Interviewer: The target is the DUF4143 domain-containing protein from Methanomicrobia.

Target sequence: MRYLEDTYLVFHLDRFSFKQREQIKSPKKVYAVDTGMVNALAFTFSENIGKLMENTVAVELLRQRSGSGSRLELYYWKDQQHREVDFVIKEGADVARLIQACYDIDDPKTKERELKSLVRAAGELDCRDLLVITWDWECDEEFKGGDIRFVPLWQWLQG

Starting minibinder sequence: MNKKEARQLAEELVAQGKTAEETMEIGMRAIEESGLNKLDTILMPLYFALMMIRAFEEKARNQ

Structure prediction before any mutation:
């Protein structure tokens, strides 16, 4: 019996900016994803799960972009205070969705940090579709004027 | 093989008492035989592993 062949994917997200020159000057966020991550996820659970979740979301979003005929654009958002939103989904002229991937949503300090960053980006980008992908928690919650949906990764991957 | 089939397979194998190693081996073979494109060759195994972990967690909670 043959296991899957080694498959390797590297892709980059530009930083979101309304000015192309600033996008070019900003560091790119790199996702390197391979079949070795499958074993890490399946048999290793500790601190790696959060990063593996983020990588899984990145691959799924890349799949959605490819299927869209390139109408979707993907970015990350980061400000000068190093607050970050993992994924910015732009559709045409509009920022259609902002996404955080968060394993430790049960930690109140982590949750507050993730939601503050999300709502800040929402205001800056004029986006109302705010999503937090979690390990196993489903909820709708208002935070500082933003309506935020929490969806488990397994459920979100189903569509 | 699609995501629904992958989830069902993972759940069935865990319910049958397969170990994580046995479940992953069976799942990876089924995925490889599906002839998926490059992105899905990475994504489907990740999704399958997540469904397996979830199935084990649910089994443990019901014990």
């Amino acid at each position: 019996m043959r296991y899957l062949e080694d498959t390797y994917l590297v892709f980059h997200l530009d930083r979101f900016s309304f000015k192309q020159r600033e996008q070019i000057k900003s560091p790119k966020k790199v996702y390197a994803v391979d079949t070795g991550m499958v074993n890490a996820l399946a048999f290793t659970f500790s601190e790696n799960i959060g990063k593996l979740m983020e990588n899984t979301v990145a691959v799924e979003l890349l799949r959605q972009r490819s299927g869209s005929g390139s109408r979707l654009e993907l970015y990350y958002w980061k400000d000068q205070q190093h607050r970050e939103v993992d994924f910015v989904i732009k559709e045409g002229a509009d920022v259609a969705r902002l996404i955080q991937a968060c394993y430790d949503i049960d930690d109140p300090k982590t949750k507050e940090r993730e939601l503050k960053s999300l709502v800040r980006a929402a205001g800056e980008l004029d986006c109302r579709d705010l999503l937090v992908i979690t390990w196993d928690w489903e909820c709708d919650e208002e935070f500082k004027g933003g309506d935020i949906r929490f969806v488990p990764l397994w459920q979100w991957l189903q569509g | 093989m699609n995501k629904k089939e992958a989830r069902q397979l993972a759940e069935e194998l865990v319910a049958q008492g397969k170990t994580a190693e046995e479940t992953m081996e069976i799942g990876m073979r089924a995925i490889e035989e599906s002839g998926l494109n490059k992105l899905d060759t990475i994504l489907m195994p990740l999704y399958f592993a997540l469904m397996m972990i979830r199935a084990f967690e649910e089994k443990a909670r019901n014990q």

Designer: All structures and binding outcomes here are computational predictions, not measurements.

Interviewer: The first trial puts glutamate in place of Arg54 and asparagine in place of Glu57, in the binder's third helix. What happens?

Designer: The pair scores far below the starting design, which remains the parent, the design we build on. There, Arg54 lies against target Trp154 and Glu57 hydrogen-bonds to target Trp135. The variant cannot be placed reliably, and neither substitution can be blamed alone.

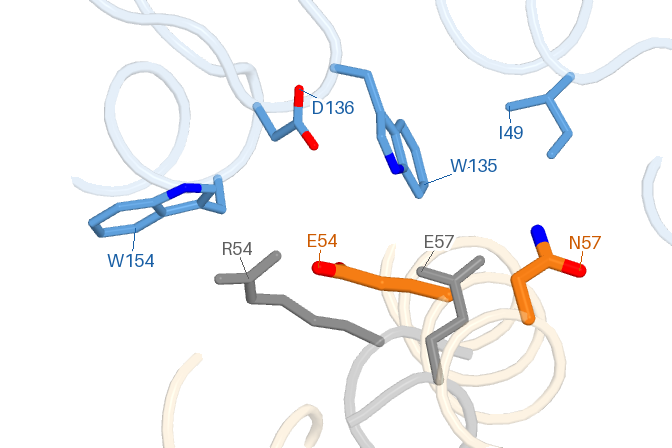
Glutamate and asparagine in place of Arg54 and Glu57, near target Trp135 and Trp154, with old side chains gray, new ones orange and target residues blue. Throughout, dashed lines are the polar contacts of just the one model drawn; the text goes by what most predictions agree on, which may be fewer bonds.

Interviewer: What about serine in place of Thr41, in the same helix?

Designer: It is predicted to be neutral. Both side chains only graze target Thr7 and Thr35, so threonine's methyl group probably contributes little.

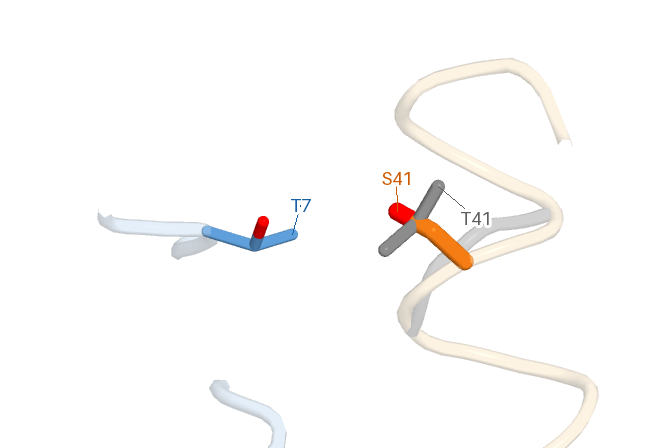
Serine in place of Thr41, beside target Thr7.

Interviewer: And lysine in place of Arg29, in the second helix?

Designer: That scores level with the parent. Binder positions 25 and 29 both lose touch with target Met1, suggesting those contacts are dispensable. Neutral substitutions are not carried forward.

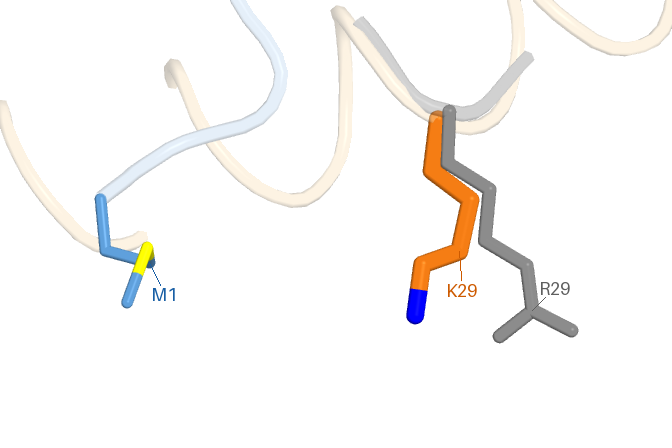
Lysine in place of Arg29, with target Met1.

Interviewer: How does phenylalanine in place of Leu46 fare, midway along the third helix?

Designer: Predicted binding hardly changes. The ring still meets target Met37 and Val38, and trades Thr56 for Val33, apparently an even exchange.

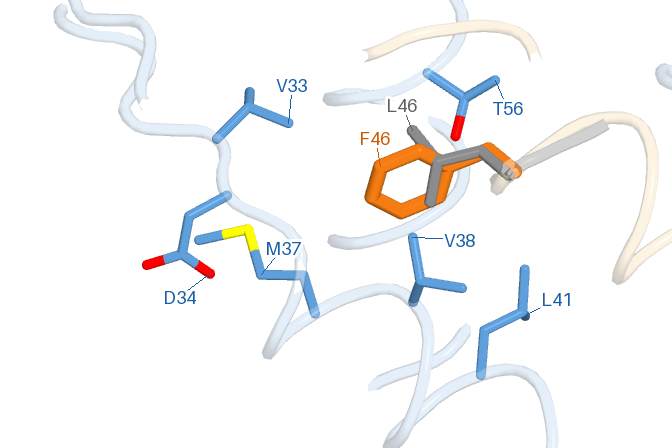
Phenylalanine in place of Leu46, among target Val33, Met37, Val38 and Thr56.

Interviewer: One turn earlier, what does tyrosine in place of Leu43 do?

Designer: It is predicted to strengthen binding, and the variant becomes the parent. Tyrosine keeps leucine's contacts with target Val59 and Glu60, reaches Arg63 and hydrogen-bonds to Glu60. A ring tipped with a hydroxyl seems suited to this partly oily, partly charged patch. Binder Asp40 also gains a salt bridge to target Arg63.

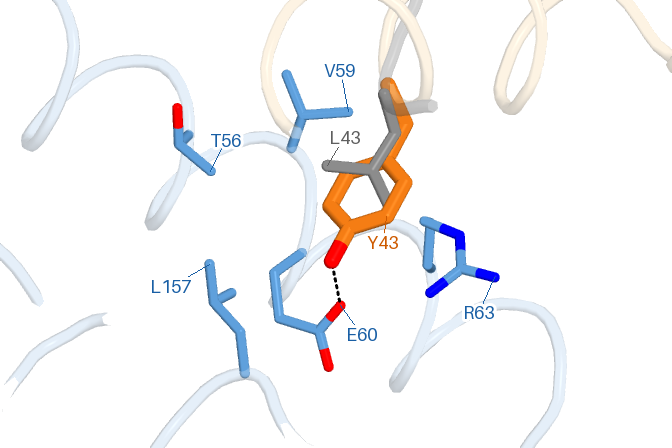
Tyrosine in place of Leu43, beside target Val59, Glu60 and Arg63.

Interviewer: What about leucine in place of Arg54?

Designer: The variant is predicted to bind worse, so arginine stays. Either side chain rests on target Trp154. Binder Thr41, Ile42 and Leu46 each lose a contact, but the cause of the drop is unclear.

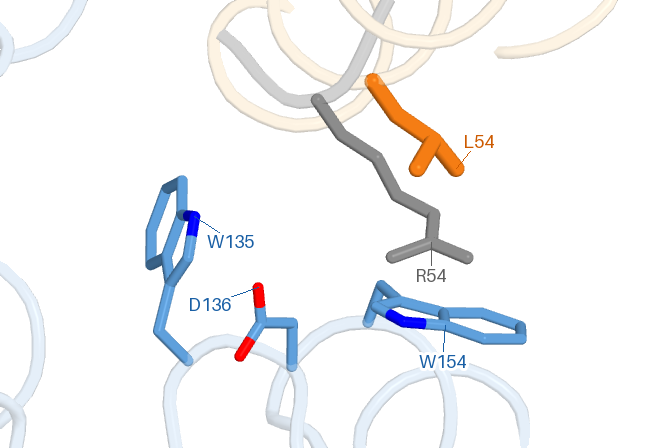
Leucine in place of Arg54, near target Trp135, Asp136 and Trp154.

Interviewer: In the first helix, what comes of methionine in place of Lys3?

Designer: It is predicted to be deleterious and is dropped. Lysine hydrogen-bonds to the backbone of target Leu157, while methionine merely lies against that residue. The bond appears to outweigh any repulsion between lysine and nearby target Arg63.

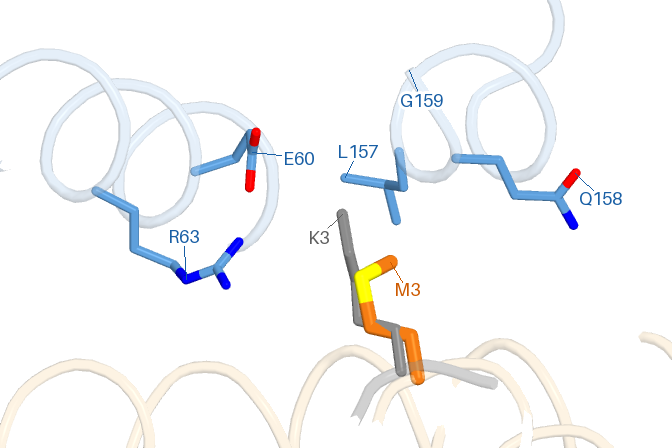
Methionine in place of Lys3, near target Arg63 and Leu157.

Interviewer: And phenylalanine in place of Leu39, early in the third helix?

Designer: This scores below the parent, so leucine remains. The ring keeps the contacts with target Leu62 and Arg63 and adds Leu9, which leaves the decline unexplained.

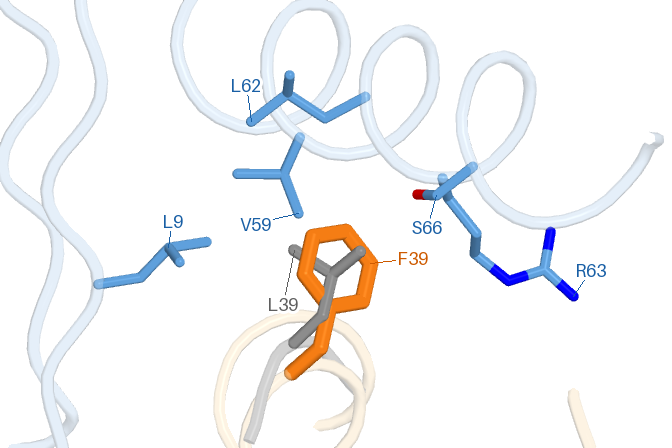
Phenylalanine in place of Leu39, among target Leu9, Leu62 and Arg63.

Interviewer: How about leucine in place of Lys3?

Designer: It is predicted to weaken binding greatly, and is discarded. Leucine only brushes target Leu157 and, like methionine, has no side-chain hydrogen-bond donor. That again points to lysine's amino group as useful.

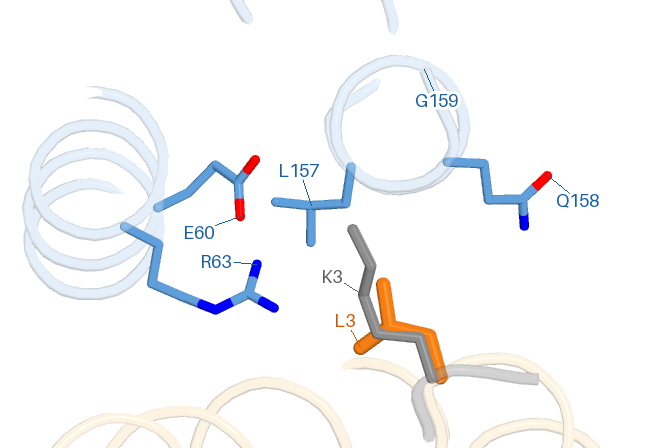
Leucine in place of Lys3, near target Arg63 and Leu157.

Interviewer: What happens with asparagine in place of Leu46?

Designer: It scores about the same as the parent, which stays. Leucine touches target Val33, Val38, Asn55, Thr56 and Val59. Asparagine instead meets target Leu52 and hydrogen-bonds to the backbone of Asp34, perhaps offsetting the lost packing.

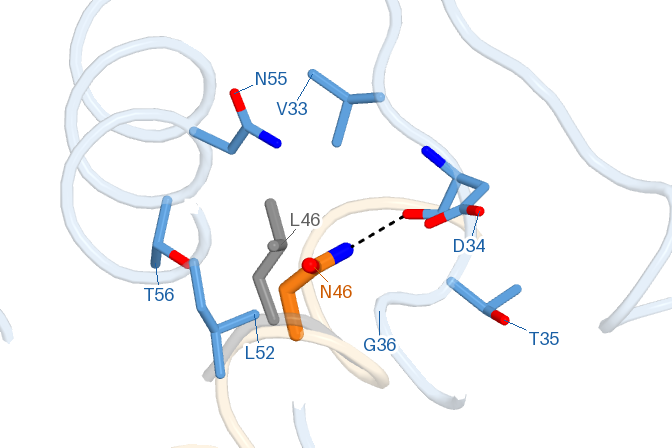
Asparagine in place of Leu46, among target Val33, Asp34, Leu52 and Thr56.

Interviewer: And histidine in place of Lys38, near the start of that helix?

Designer: The prediction is neutral, so lysine remains. Both hydrogen-bond to the backbone of target Tyr8, which may make them interchangeable here.

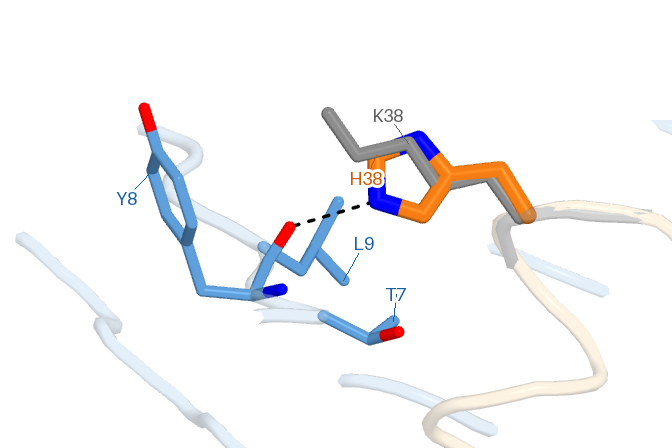
Histidine in place of Lys38, beside target Thr7, Tyr8 and Leu9.

Interviewer: Farther along, how does phenylalanine in place of Leu50 do?

Designer: It is predicted to bind worse and is set aside. Leucine sits among target Leu52, Thr56, Trp135 and Leu153. The ring gains target Leu41 and Leu157 but loses Leu52, while binder Leu46 loses target Asn55 and Thr56. The extra bulk may disturb neighboring packing.

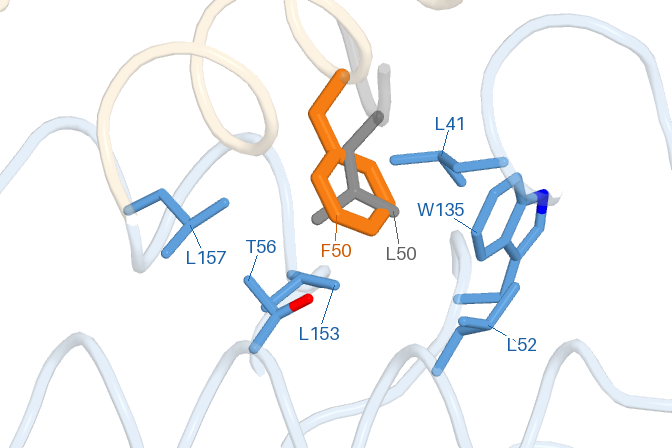
Phenylalanine in place of Leu50, among target Leu52, Thr56, Trp135 and Leu153.

Interviewer: What if arginine in place of Ala49 comes with aspartate in place of Arg54?

Designer: Together they score far below the parent, and neither is kept. Ala49 lightly touches target Val38, Ala42 and Leu52, where a long charged side chain may fit poorly, and aspartate may cover target Trp154 less well. With no dependable model of this complex, both ideas are tentative.

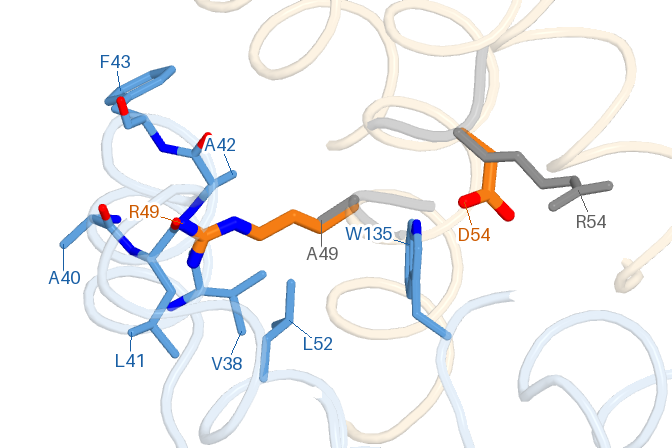
Arginine and aspartate in place of Ala49 and Arg54, overlaid on the parent's pose near target Val38, Ala42, Leu52 and Trp135.

Interviewer: In the same helix, what about arginine in place of Pro45 with leucine in place of Arg54?

Designer: The combination is predicted to be beneficial and becomes the parent. Arg45 keeps proline's contact with target Val38 and adds hydrogen bonds to target Thr35 and the backbone of Glu5. Removing proline may also steady the helix. Leu54 touches target Trp135 as well as Trp154. Since Leu54 alone scores below the same parent, Arg45 probably drives the gain, though the two may cooperate.

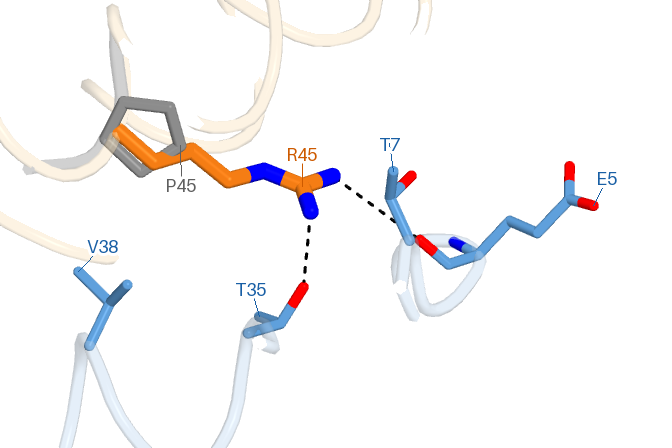
Arginine in place of Pro45, near target Glu5, Thr35 and Val38.

Interviewer: Back in the second helix, what does phenylalanine in place of Met24 do?

Designer: It is predicted to weaken binding, so methionine stays. Both touch target Ala42 and Phe43, and the ring adds Val38 and Asn39. However, binder Arg45 loses its hydrogen bonds, so the local gain may come at a cost elsewhere.

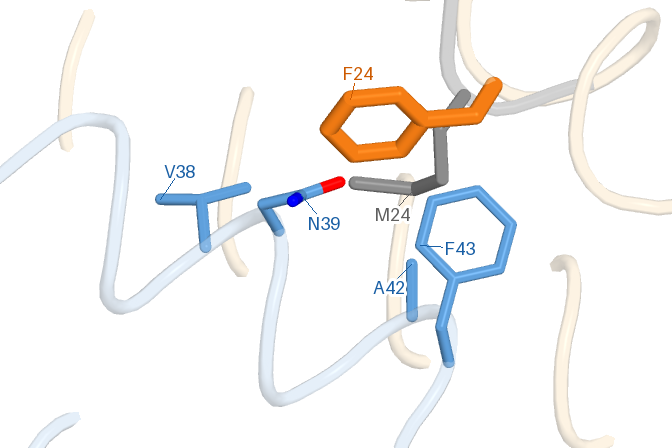
Phenylalanine in place of Met24, beside target Val38, Asn39, Ala42 and Phe43.

Interviewer: And threonine in place of Arg7, in the first helix?

Designer: It scores on a par with the parent and is not adopted. Arginine only skims target Trp154 and Gln158, and threonine makes no lasting contact, so there seems little to lose.

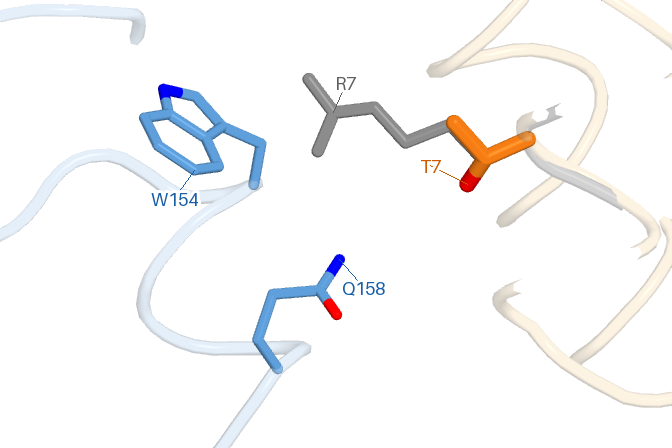
Threonine in place of Arg7, with target Trp154 and Gln158.

Interviewer: What about lysine in place of Arg45?

Designer: This variant is predicted to bind better and is kept. Lysine retains the hydrogen bond to target Thr35 but gives up Glu5 and Val38. Meanwhile binder Met24 reaches target Val38, binder Met28 shifts to target Thr35, and binder Leu39 meets target Leu9. The slimmer side chain may let its neighbors settle, although binder Lys38 loses its hydrogen bond, so the explanation is incomplete.

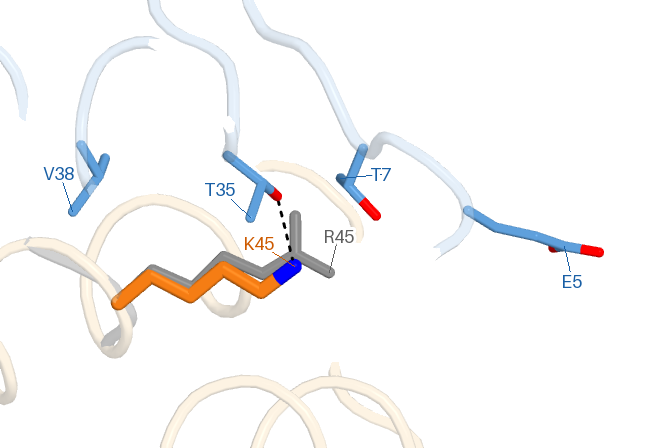
Lysine in place of Arg45, near target Glu5, Thr35 and Val38.

Interviewer: Which design comes out best overall?

Designer: The one with tyrosine in place of Leu43, lysine in place of Pro45 and leucine in place of Arg54. It scores far above the start, with a confidently predicted interface.

Final sequence: MNKKEARQLAEELVAQGKTAEETMEIGMRAIEESGLNKLDTIYMKLYFALMMILAFEEKARNQ

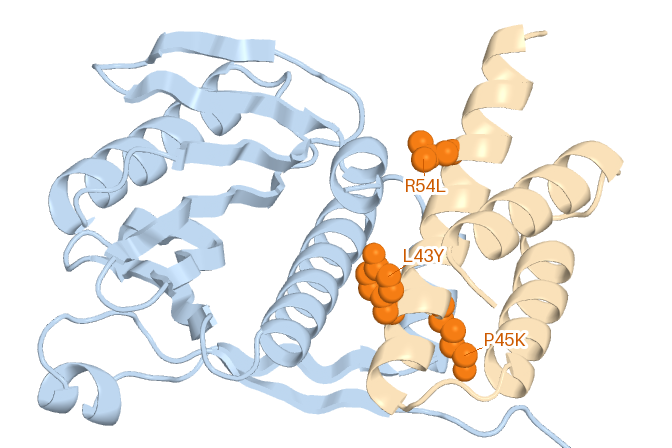
The whole final complex, with the target pale blue, the binder pale orange and the substituted side chains as orange spheres.

Interviewer: So what does this target want from a binder?

Designer: The predictions favor a largely hydrophobic third helix with well-placed polar groups. Binder Tyr43 packs and hydrogen-bonds at target Glu60, Lys45 bonds to target Thr35, and Asp40 pairs with target Arg63. Binder Leu39, Ile42, Leu46 and Leu50 supply aliphatic packing, while Ile53 and Leu54 cover the target's tryptophans, though Leu54 shows no predicted benefit alone. From the other helices, flexible Met24 lies against target Ala42 and Phe43, and Lys3 donates a hydrogen bond to the backbone of target Leu157.

The predictions tolerate the substitutions tried at binder positions 7, 29, 38, 41 and 46. They disfavor phenylalanine at 24, 39 or 50, and hydrophobic replacements for Lys3. An acidic residue at 54 is also suspect, although it appears only alongside other substitutions.